# Fitting a nanobody to an archaeal 4Fe-4S protein

A proline, next to a cysteine in a surface loop, sits in the middle of this site, with a methionine and an arginine close by. The target is an archaeal 4Fe-4S dicluster domain protein, and the binder is a 122-residue nanobody. All structures and outcomes here come from computation, not measurement.

Target sequence: MVTGVDDVGLENCIYCGACFRYCSLNAYKELDGMELKALVAAVARIARRGFRPEKDMQVKELLDRCTLQGDCDRVCPAMVRPFLRNKAAKKKIEEAGVCD

Starting nanobody: QVQLAESGGGLVQAGGSLRLSCAASGRAESLYHIGWFRQAPGKERDFVAGIISYPDETYYADSVKGRFTITRDNYKNTLYLQMDSLKPEDTAVYYCKGGYYDSTIRSMYYVWGQGTLVTVSS

Predicted starting complex, target first:
Amino acid sequence: MVTGVDDVGLENCIYCGACFRYCSLNAYKELDGMELKALVAAVARIARRGFRPEKDMQVKELLDRCTLQGDCDRVCPAMVRPFLRNKAAKKKIEEAGVCD
Amino acid sequence: QVQLAESGGGLVQAGGSLRLSCAASGRAESLYHIGWFRQAPGKERDFVAGIISYPDETYYADSVKGRFTITRDNYKNTLYLQMDSLKPEDTAVYYCKGGYYDSTIRSMYYVWGQGTLVTVSS
């Protein structure tokens, strides 16, 4: 009997921004709803398609605030694992060799 | 652990209404959030509606806003999806999904129900 399936479906994200809005470190408290929605979209794109230094540096600065605590998964209504999204985006940035 | 069982699916004409139920059993009091997904033939499972507990907020996919209403009865540990103004494109197997947090490993666990079929005829 199947009791559950862990489905990592980033395409199911509704771009609500809750994952950043309710960060337990309050790292994004100054961002409004539109800014949070844009951040979610940009981080998701980096996670899937890679980092573009000429376009994504501001996103990197915001994402650098994330310490991968995992609390974002607790507030994601679509349960798409924002923790894994952020981790993948950080990996893409690291692979691009971006310096300060 | 937690078990989820959906019910209430069936055949309904376009413009009609249907109410789905998702009964949670086991350690259901530990659920952080619970929600509805659907999978149309040949497609991926899509988010429909969800409730998170901290803060206590509801969320909807754009395709169902204004037509579907998610509610939870915490006394009965049951999640409801009231579906109004149904369209043929709402035809899908509807799944309940729950998430609970294990503080020991600092990770979410997810559980799915078995699904209930909703068919909307034109």

Residues are numbered sequentially along each chain, not by an antibody scheme. The target's Pro77 lies among the loop residues Ile14, Cys16, Cys76, Ala78, Met79 and Arg81, flanked by helices carrying Asn12, Tyr22, Asp73, Arg74 and Val75. Each candidate makes one or two replacements in the incumbent, the best design so far, and is compared with it.

## The CDR3 rim and the CDR2 face

Q: Is it true that Ser107 to Thr would leave predicted binding unaffected? This CDR3 serine only grazes the target's Arg81.

A: Yes, essentially unaffected, and the incumbent stays. The threonine hydrogen-bonds to Arg81, but a bond at the rim may be worth little more than the bonds to water it displaces.

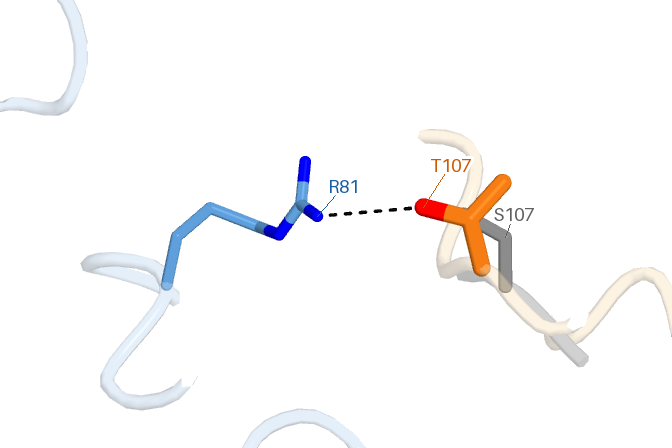
Ser107 to Thr beside Arg81, with the old side chain in gray, the new one in orange and the target's residues in blue. Each close-up shows one of several predicted models, with close polar atoms joined by dashes; a bond that most other predictions lack is treated as absent in the text.

Q: Does Gly50 to Ile impair predicted binding? The CDR2 glycine makes glancing contact with the target's Pro77.

A: Yes, severely, and the candidate is dropped. The nanobody can no longer be placed on the target with confidence. Glycine probably leaves room for the proline ring, room that a branched isoleucine would fill.

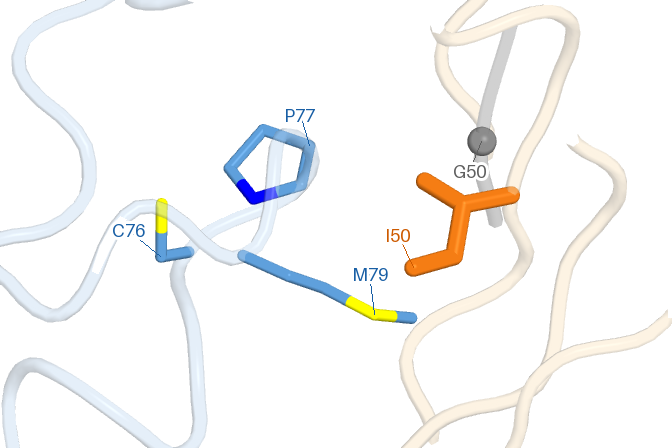
Gly50 to Ile, with the target's Cys76, Pro77 and Met79.

Q: What do Asp56 to Ser and Tyr109 to Gln together do to predicted affinity? Neither the CDR2 aspartate nor the CDR3 tyrosine has a lasting contact with the target.

A: They raise it, and this candidate becomes the incumbent. The new residues make no consistent contact either, so the interface does not explain the gain, and neither replacement can claim it alone.

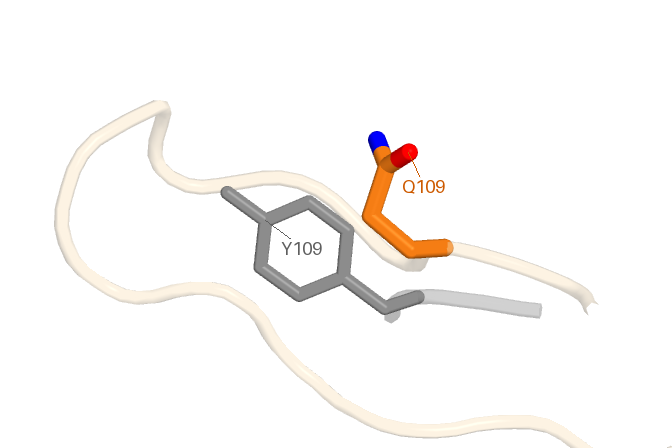
Tyr109 to Gln, with no target residue near enough to draw.

Q: Would Tyr59 to Asn leave predicted binding unaffected? This CDR2 tyrosine lies against the target's Ile14, Cys16 and Pro77.

A: No, modelled binding drops sharply, and the incumbent stands. No reliable bound arrangement emerges. A short, polar asparagine is probably unable to cover three nonpolar residues as a broad ring does.

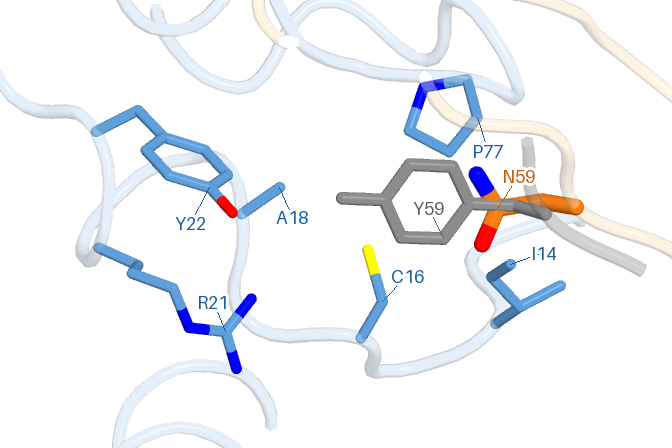
Tyr59 to Asn, facing a target patch that includes Ile14, Cys16 and Pro77.

## CDR1 and CDR2 around Arg74 and Pro77

Q: Does Tyr32 to Asp impair predicted binding? The CDR1 tyrosine rests on the target's Arg74.

A: No, it greatly improves modelled binding, and the replacement is carried forward. The aspartate still packs against Arg74 and adds a salt bridge, the likeliest source of the gain. Elsewhere, the binder's His33 picks up a hydrogen bond to the backbone of the target's Cys76, and the binder's Glu44 is no longer close to the like-charged Glu11 of the target.

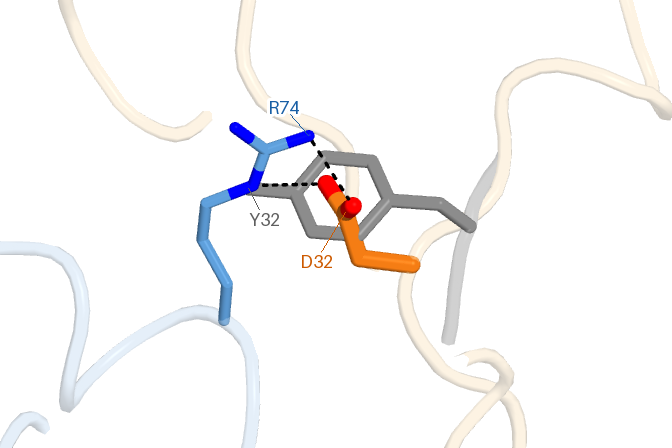
Tyr32 to Asp next to the target's Arg74.

Q: What does Ile34 to Met do to predicted affinity? This CDR1 isoleucine only brushes the target's Met79.

A: It lowers it, so the isoleucine stays. The methionine is just as marginal a contact, but the binder's Asp32 loses its packing on Arg74. The effect may be indirect, through a shift in CDR1.

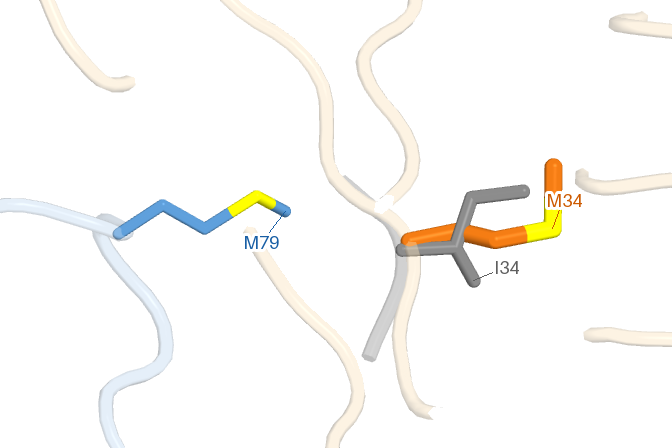
Ile34 to Met near the target's Met79.

Q: Is it true that Asp32 to Gly with Tyr59 to Ser would leave predicted binding unaffected? The aspartate pairs with the target's Arg74, and the tyrosine covers Ile14, Cys16 and Pro77.

A: No, predicted binding falls steeply, and both are discarded. The glycine has no stable contact, and the serine reaches only Pro77. The binder's His33 gains hydrogen bonds to the backbone of Asp73 and Arg74, and its Lys97 forms a salt bridge with the target's Asp7. These apparently cannot offset the losses, though the blame cannot be divided between the replacements.

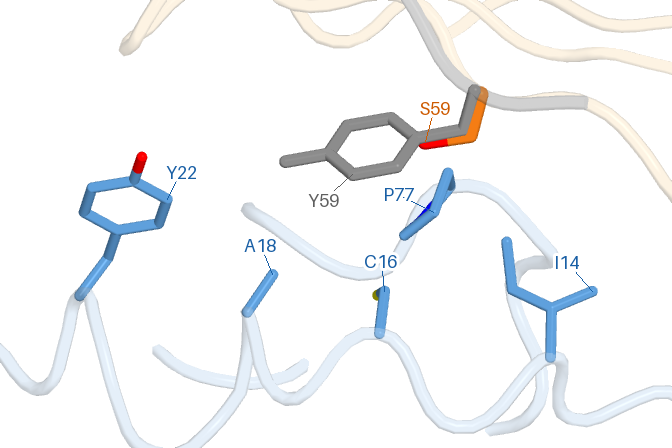
Tyr59 to Ser, with target residues including Ile14, Cys16 and Pro77.

Q: Does His33 to Ala impair predicted binding? This CDR1 histidine packs against the target's Arg74 and Met79 and hydrogen-bonds to the Cys76 backbone.

A: No, it improves the prediction, giving a new incumbent. The alanine keeps only the Met79 contact, so counting interactions would point the other way. Perhaps the histidine crowds this spot, or burying its polar ring costs more than the hydrogen bond repays.

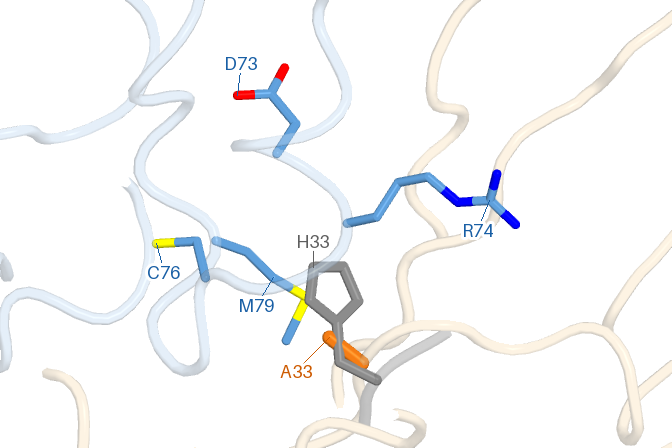
His33 to Ala, with the target's Asp73, Arg74, Cys76 and Met79.

Q: What does Ile52 to Arg do to predicted affinity? The CDR2 isoleucine sits on the target's Val75 and Pro77.

A: It lowers it greatly, and the isoleucine is kept. The arginine touches Tyr22 and Val75 but leaves Pro77. The binder also loses the packing of Phe37 on Ala78 and of Phe47 on Pro77, along with the hydrogen bond from Glu57 to Tyr22. A long, charged chain in this nonpolar spot seems to unseat the surrounding interface.

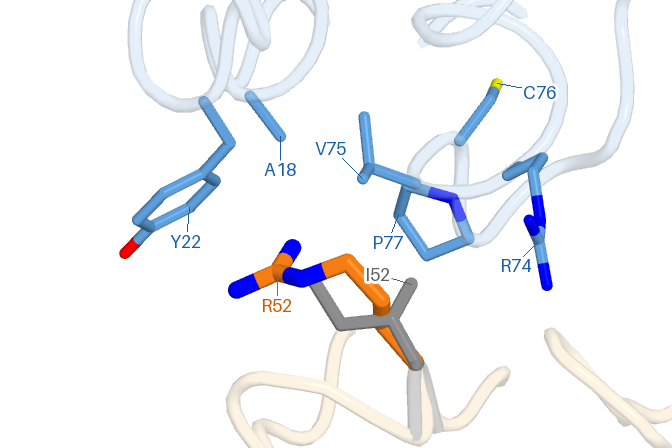
Ile52 to Arg among target residues including Tyr22, Val75 and Pro77.

Q: Would Tyr59 to Glu leave predicted binding unaffected? The ring in question spans the target's Ile14, Cys16 and Pro77.

A: No, computed binding drops, and the tyrosine remains. The glutamate reaches the same residues, and the binder's Ile52 adds a contact with Cys76. Touching a patch is not the same as suiting it: a carboxylate probably pays to shed water against a nonpolar surface.

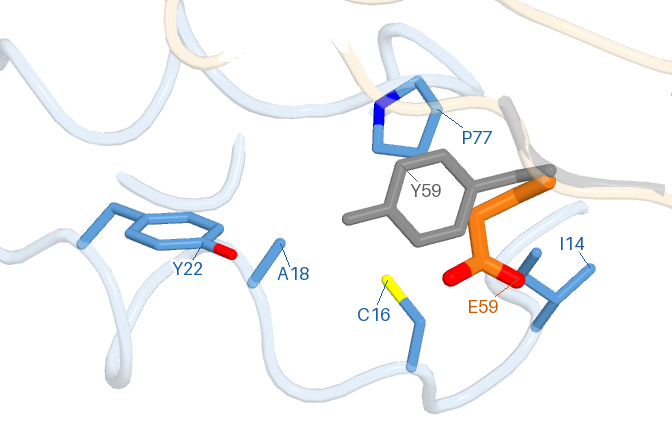
Tyr59 to Glu over the target's Ile14, Cys16 and Pro77.

## The Met79 side and the CDR2 loop

Q: Does Asp32 to Lys with Gly35 to Leu impair predicted binding? In CDR1, the aspartate holds the salt bridge to the target's Arg74, while the glycine lightly touches Met79.

A: Yes, badly, and neither is adopted. The modelled complex has no trustworthy arrangement. Lysine would put a positive charge beside Arg74, and leucine would add bulk near Met79. Either could be responsible.

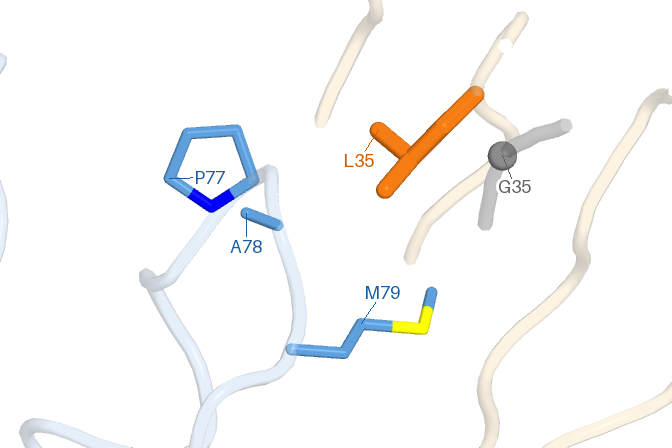
Gly35 to Leu, with the target's Pro77, Ala78 and Met79.

Q: What does Ser56 to Glu do to predicted affinity? This CDR2 serine has no regular partner on the target.

A: It leaves it about the same, and the serine stays. The glutamate finds no partner either. Since an acid is tolerated here, the earlier gain from the pair that included Asp56 to Ser is unlikely to be a simple matter of removing charge.

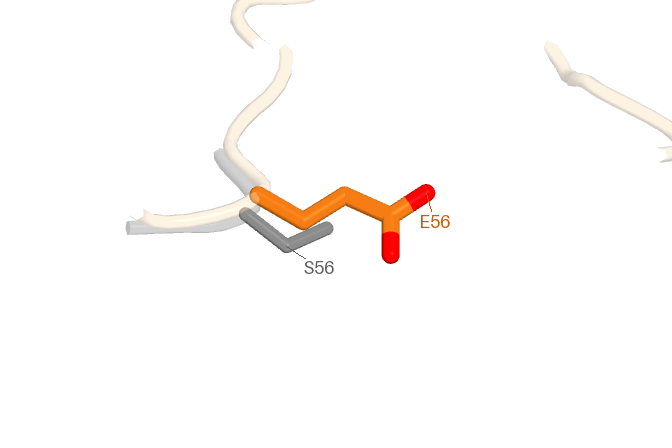
Ser56 to Glu, with no target residue within drawing range.

Q: Is it true that Lys97 to Arg would leave predicted binding unaffected? The lysine, at the base of CDR3, leans on the target's Met79.

A: Yes, essentially, so the incumbent holds. The arginine keeps that packing, hydrogen-bonds to the Met79 backbone and forms a salt bridge with the target's Asp7. The added contacts bring no clear predicted benefit, possibly because ordering a flexible side chain offsets them.

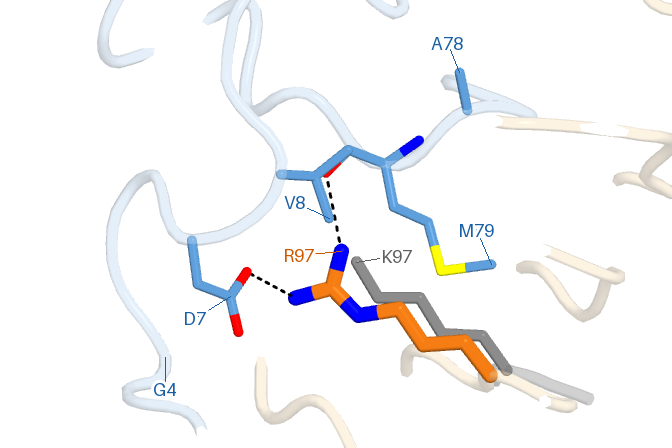
Lys97 to Arg, with target residues including Asp7 and Met79.

Q: Does Tyr59 to Arg impair predicted binding? The tyrosine's partners on the target are still Ile14, Cys16 and Pro77.

A: Yes, heavily, and the candidate is set aside. The arginine keeps Ile14 and Pro77 but loses Cys16. With both charges faring poorly, this patch appears to prefer a neutral ring, and the target's nearby Arg21 may further disfavor a positive charge.

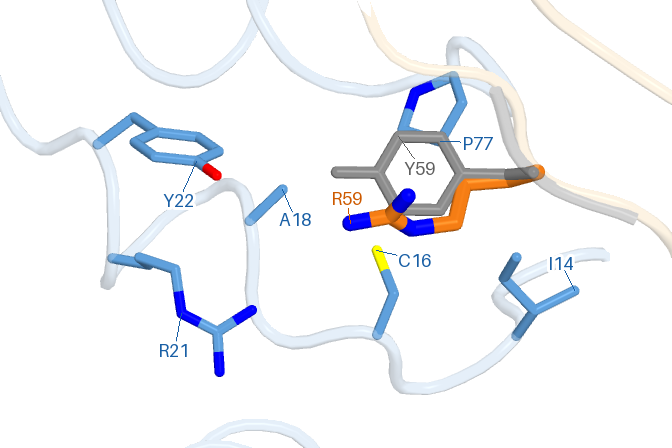
Tyr59 to Arg, with target residues including Ile14, Cys16, Arg21 and Pro77.

## Neighbors of Arg74, Pro77 and Met79

Q: What do Asp32 to His and Gly98 to Asn together do to predicted affinity? The aspartate bridges to the target's Arg74, and the CDR3 glycine skims Met79.

A: They lower it, and the incumbent is unchanged. The histidine packs on Arg74 without a salt bridge, while the asparagine remains at the fringe of Met79. The lost charge pair is the likelier cause, although this candidate does not isolate it.

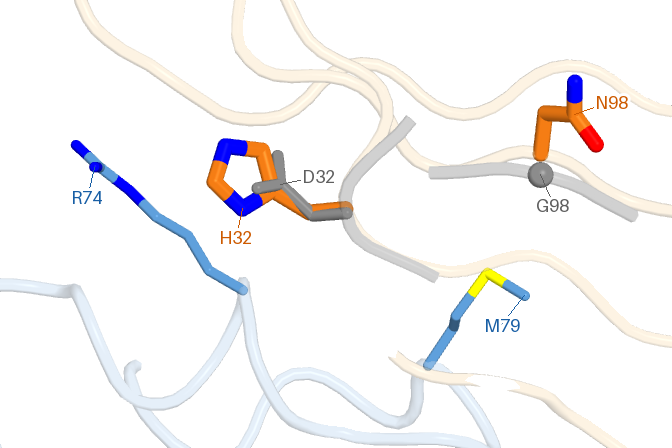
Asp32 to His and Gly98 to Asn, with the target's Arg74 and Met79.

Q: Would Tyr59 to Phe with Gly98 to Glu leave predicted binding unaffected? The tyrosine packs on the target's Ile14, Cys16 and Pro77, and the glycine hardly meets Met79.

A: Yes, the prediction is about level, and neither is carried forward. Phenylalanine keeps the tyrosine's contacts and glutamate stays peripheral, though the binder's Glu57 stops packing on Tyr22. Unless the two effects cancel, the ring at position 59 seems to matter more than its hydroxyl.

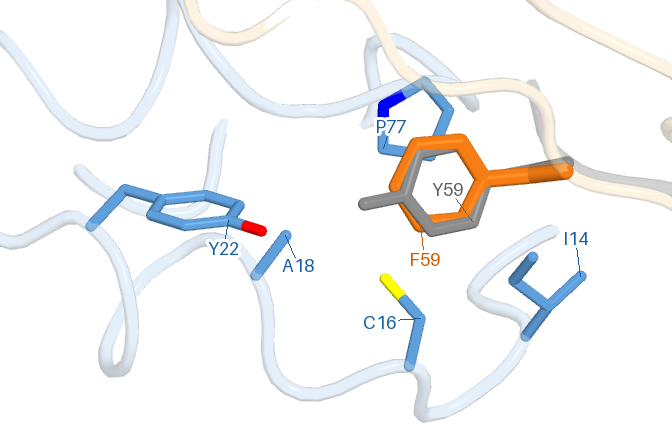
Tyr59 to Phe against the target's Ile14, Cys16 and Pro77.

Q: Does Tyr101 to Phe impair predicted binding? This CDR3 tyrosine lies along the target's Arg74.

A: No, modelled binding is left intact, and the incumbent stays. Phenylalanine packs on Arg74 too, which suggests that the ring supplies the contact and the hydroxyl adds little.

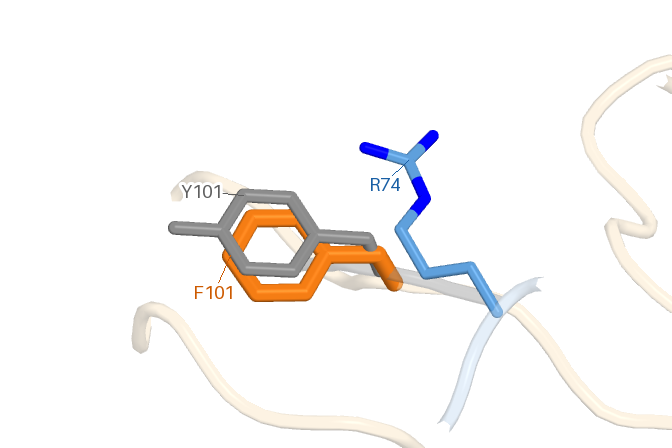
Tyr101 to Phe beside the target's Arg74.

Q: What does Ile34 to Leu do to predicted affinity? The CDR1 isoleucine has only a faint contact with the target's Met79.

A: It leaves it essentially unchanged, so the isoleucine remains. Leucine's contact is equally faint. A branched side chain may support CDR1 better than the more flexible methionine, but contact with Met79 does not distinguish them.

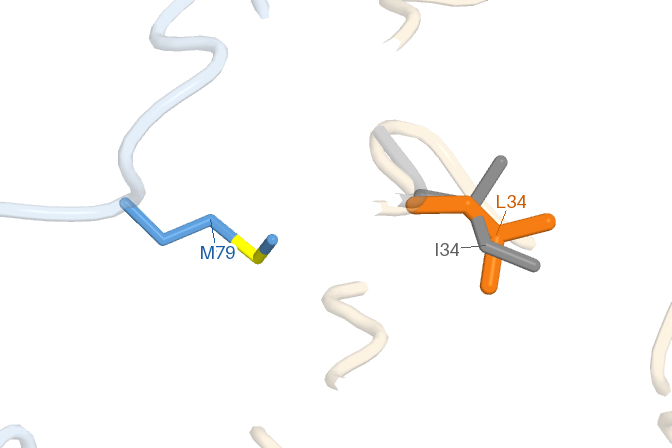
Ile34 to Leu near the target's Met79.

## The whole interface

The best design carries Tyr32 to Asp, His33 to Ala, Asp56 to Ser and Tyr109 to Gln. It is predicted to bind far better than the starting nanobody, and its interface is modelled with confidence.

Final nanobody: QVQLAESGGGLVQAGGSLRLSCAASGRAESLDAIGWFRQAPGKERDFVAGIISYPSETYYADSVKGRFTITRDNYKNTLYLQMDSLKPEDTAVYYCKGGYYDSTIRSMQYVWGQGTLVTVSS

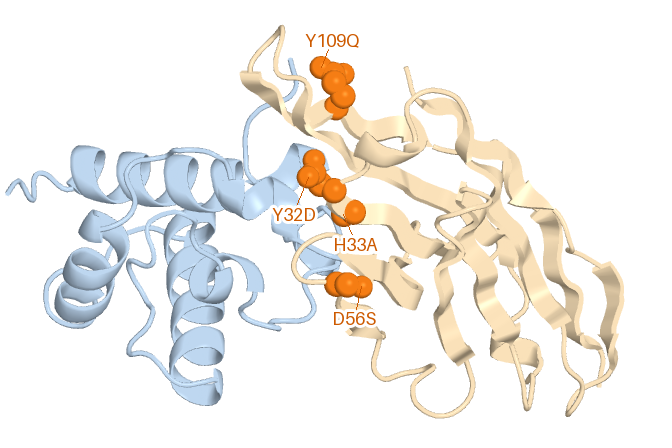
The final complex, with the target in pale blue, the binder in pale orange and the side chains that differ from the start as orange spheres.

The predictions favor a snug, nonpolar surface around the target's Pro77. That means an aromatic ring at binder position 59 across Ile14, Cys16 and Pro77, isoleucine at 52 against Val75 and Pro77, and glycine at 50 to leave room. The framework's Phe37 and Phe47 extend this surface over Ala78, while Arg45 and Phe47 make backbone hydrogen bonds to the target's Asn12, although none of these three is tested by replacement.

At the target's Arg74, the predictions favor aspartate at binder position 32, with a small alanine at 33 and either tyrosine or phenylalanine at 101. The target's Met79 is met by Ala33, Tyr110 and a long basic side chain at 97, where lysine and arginine do about equally well. The binder's Glu44 again sits near the target's Glu11 in the final model, a like-charge pairing whose cost is untested.

What the predictions disfavor is bulk at binder position 50, arginine at 52, charged or small polar residues at 59, and methionine at 34. Every candidate that gives up Asp32 also fares worse, though always alongside a second replacement. Extra polar contacts from positions 97 and 107 bring no clear predicted gain, so the computed results favor fitting the nonpolar center and pairing a negative charge with Arg74.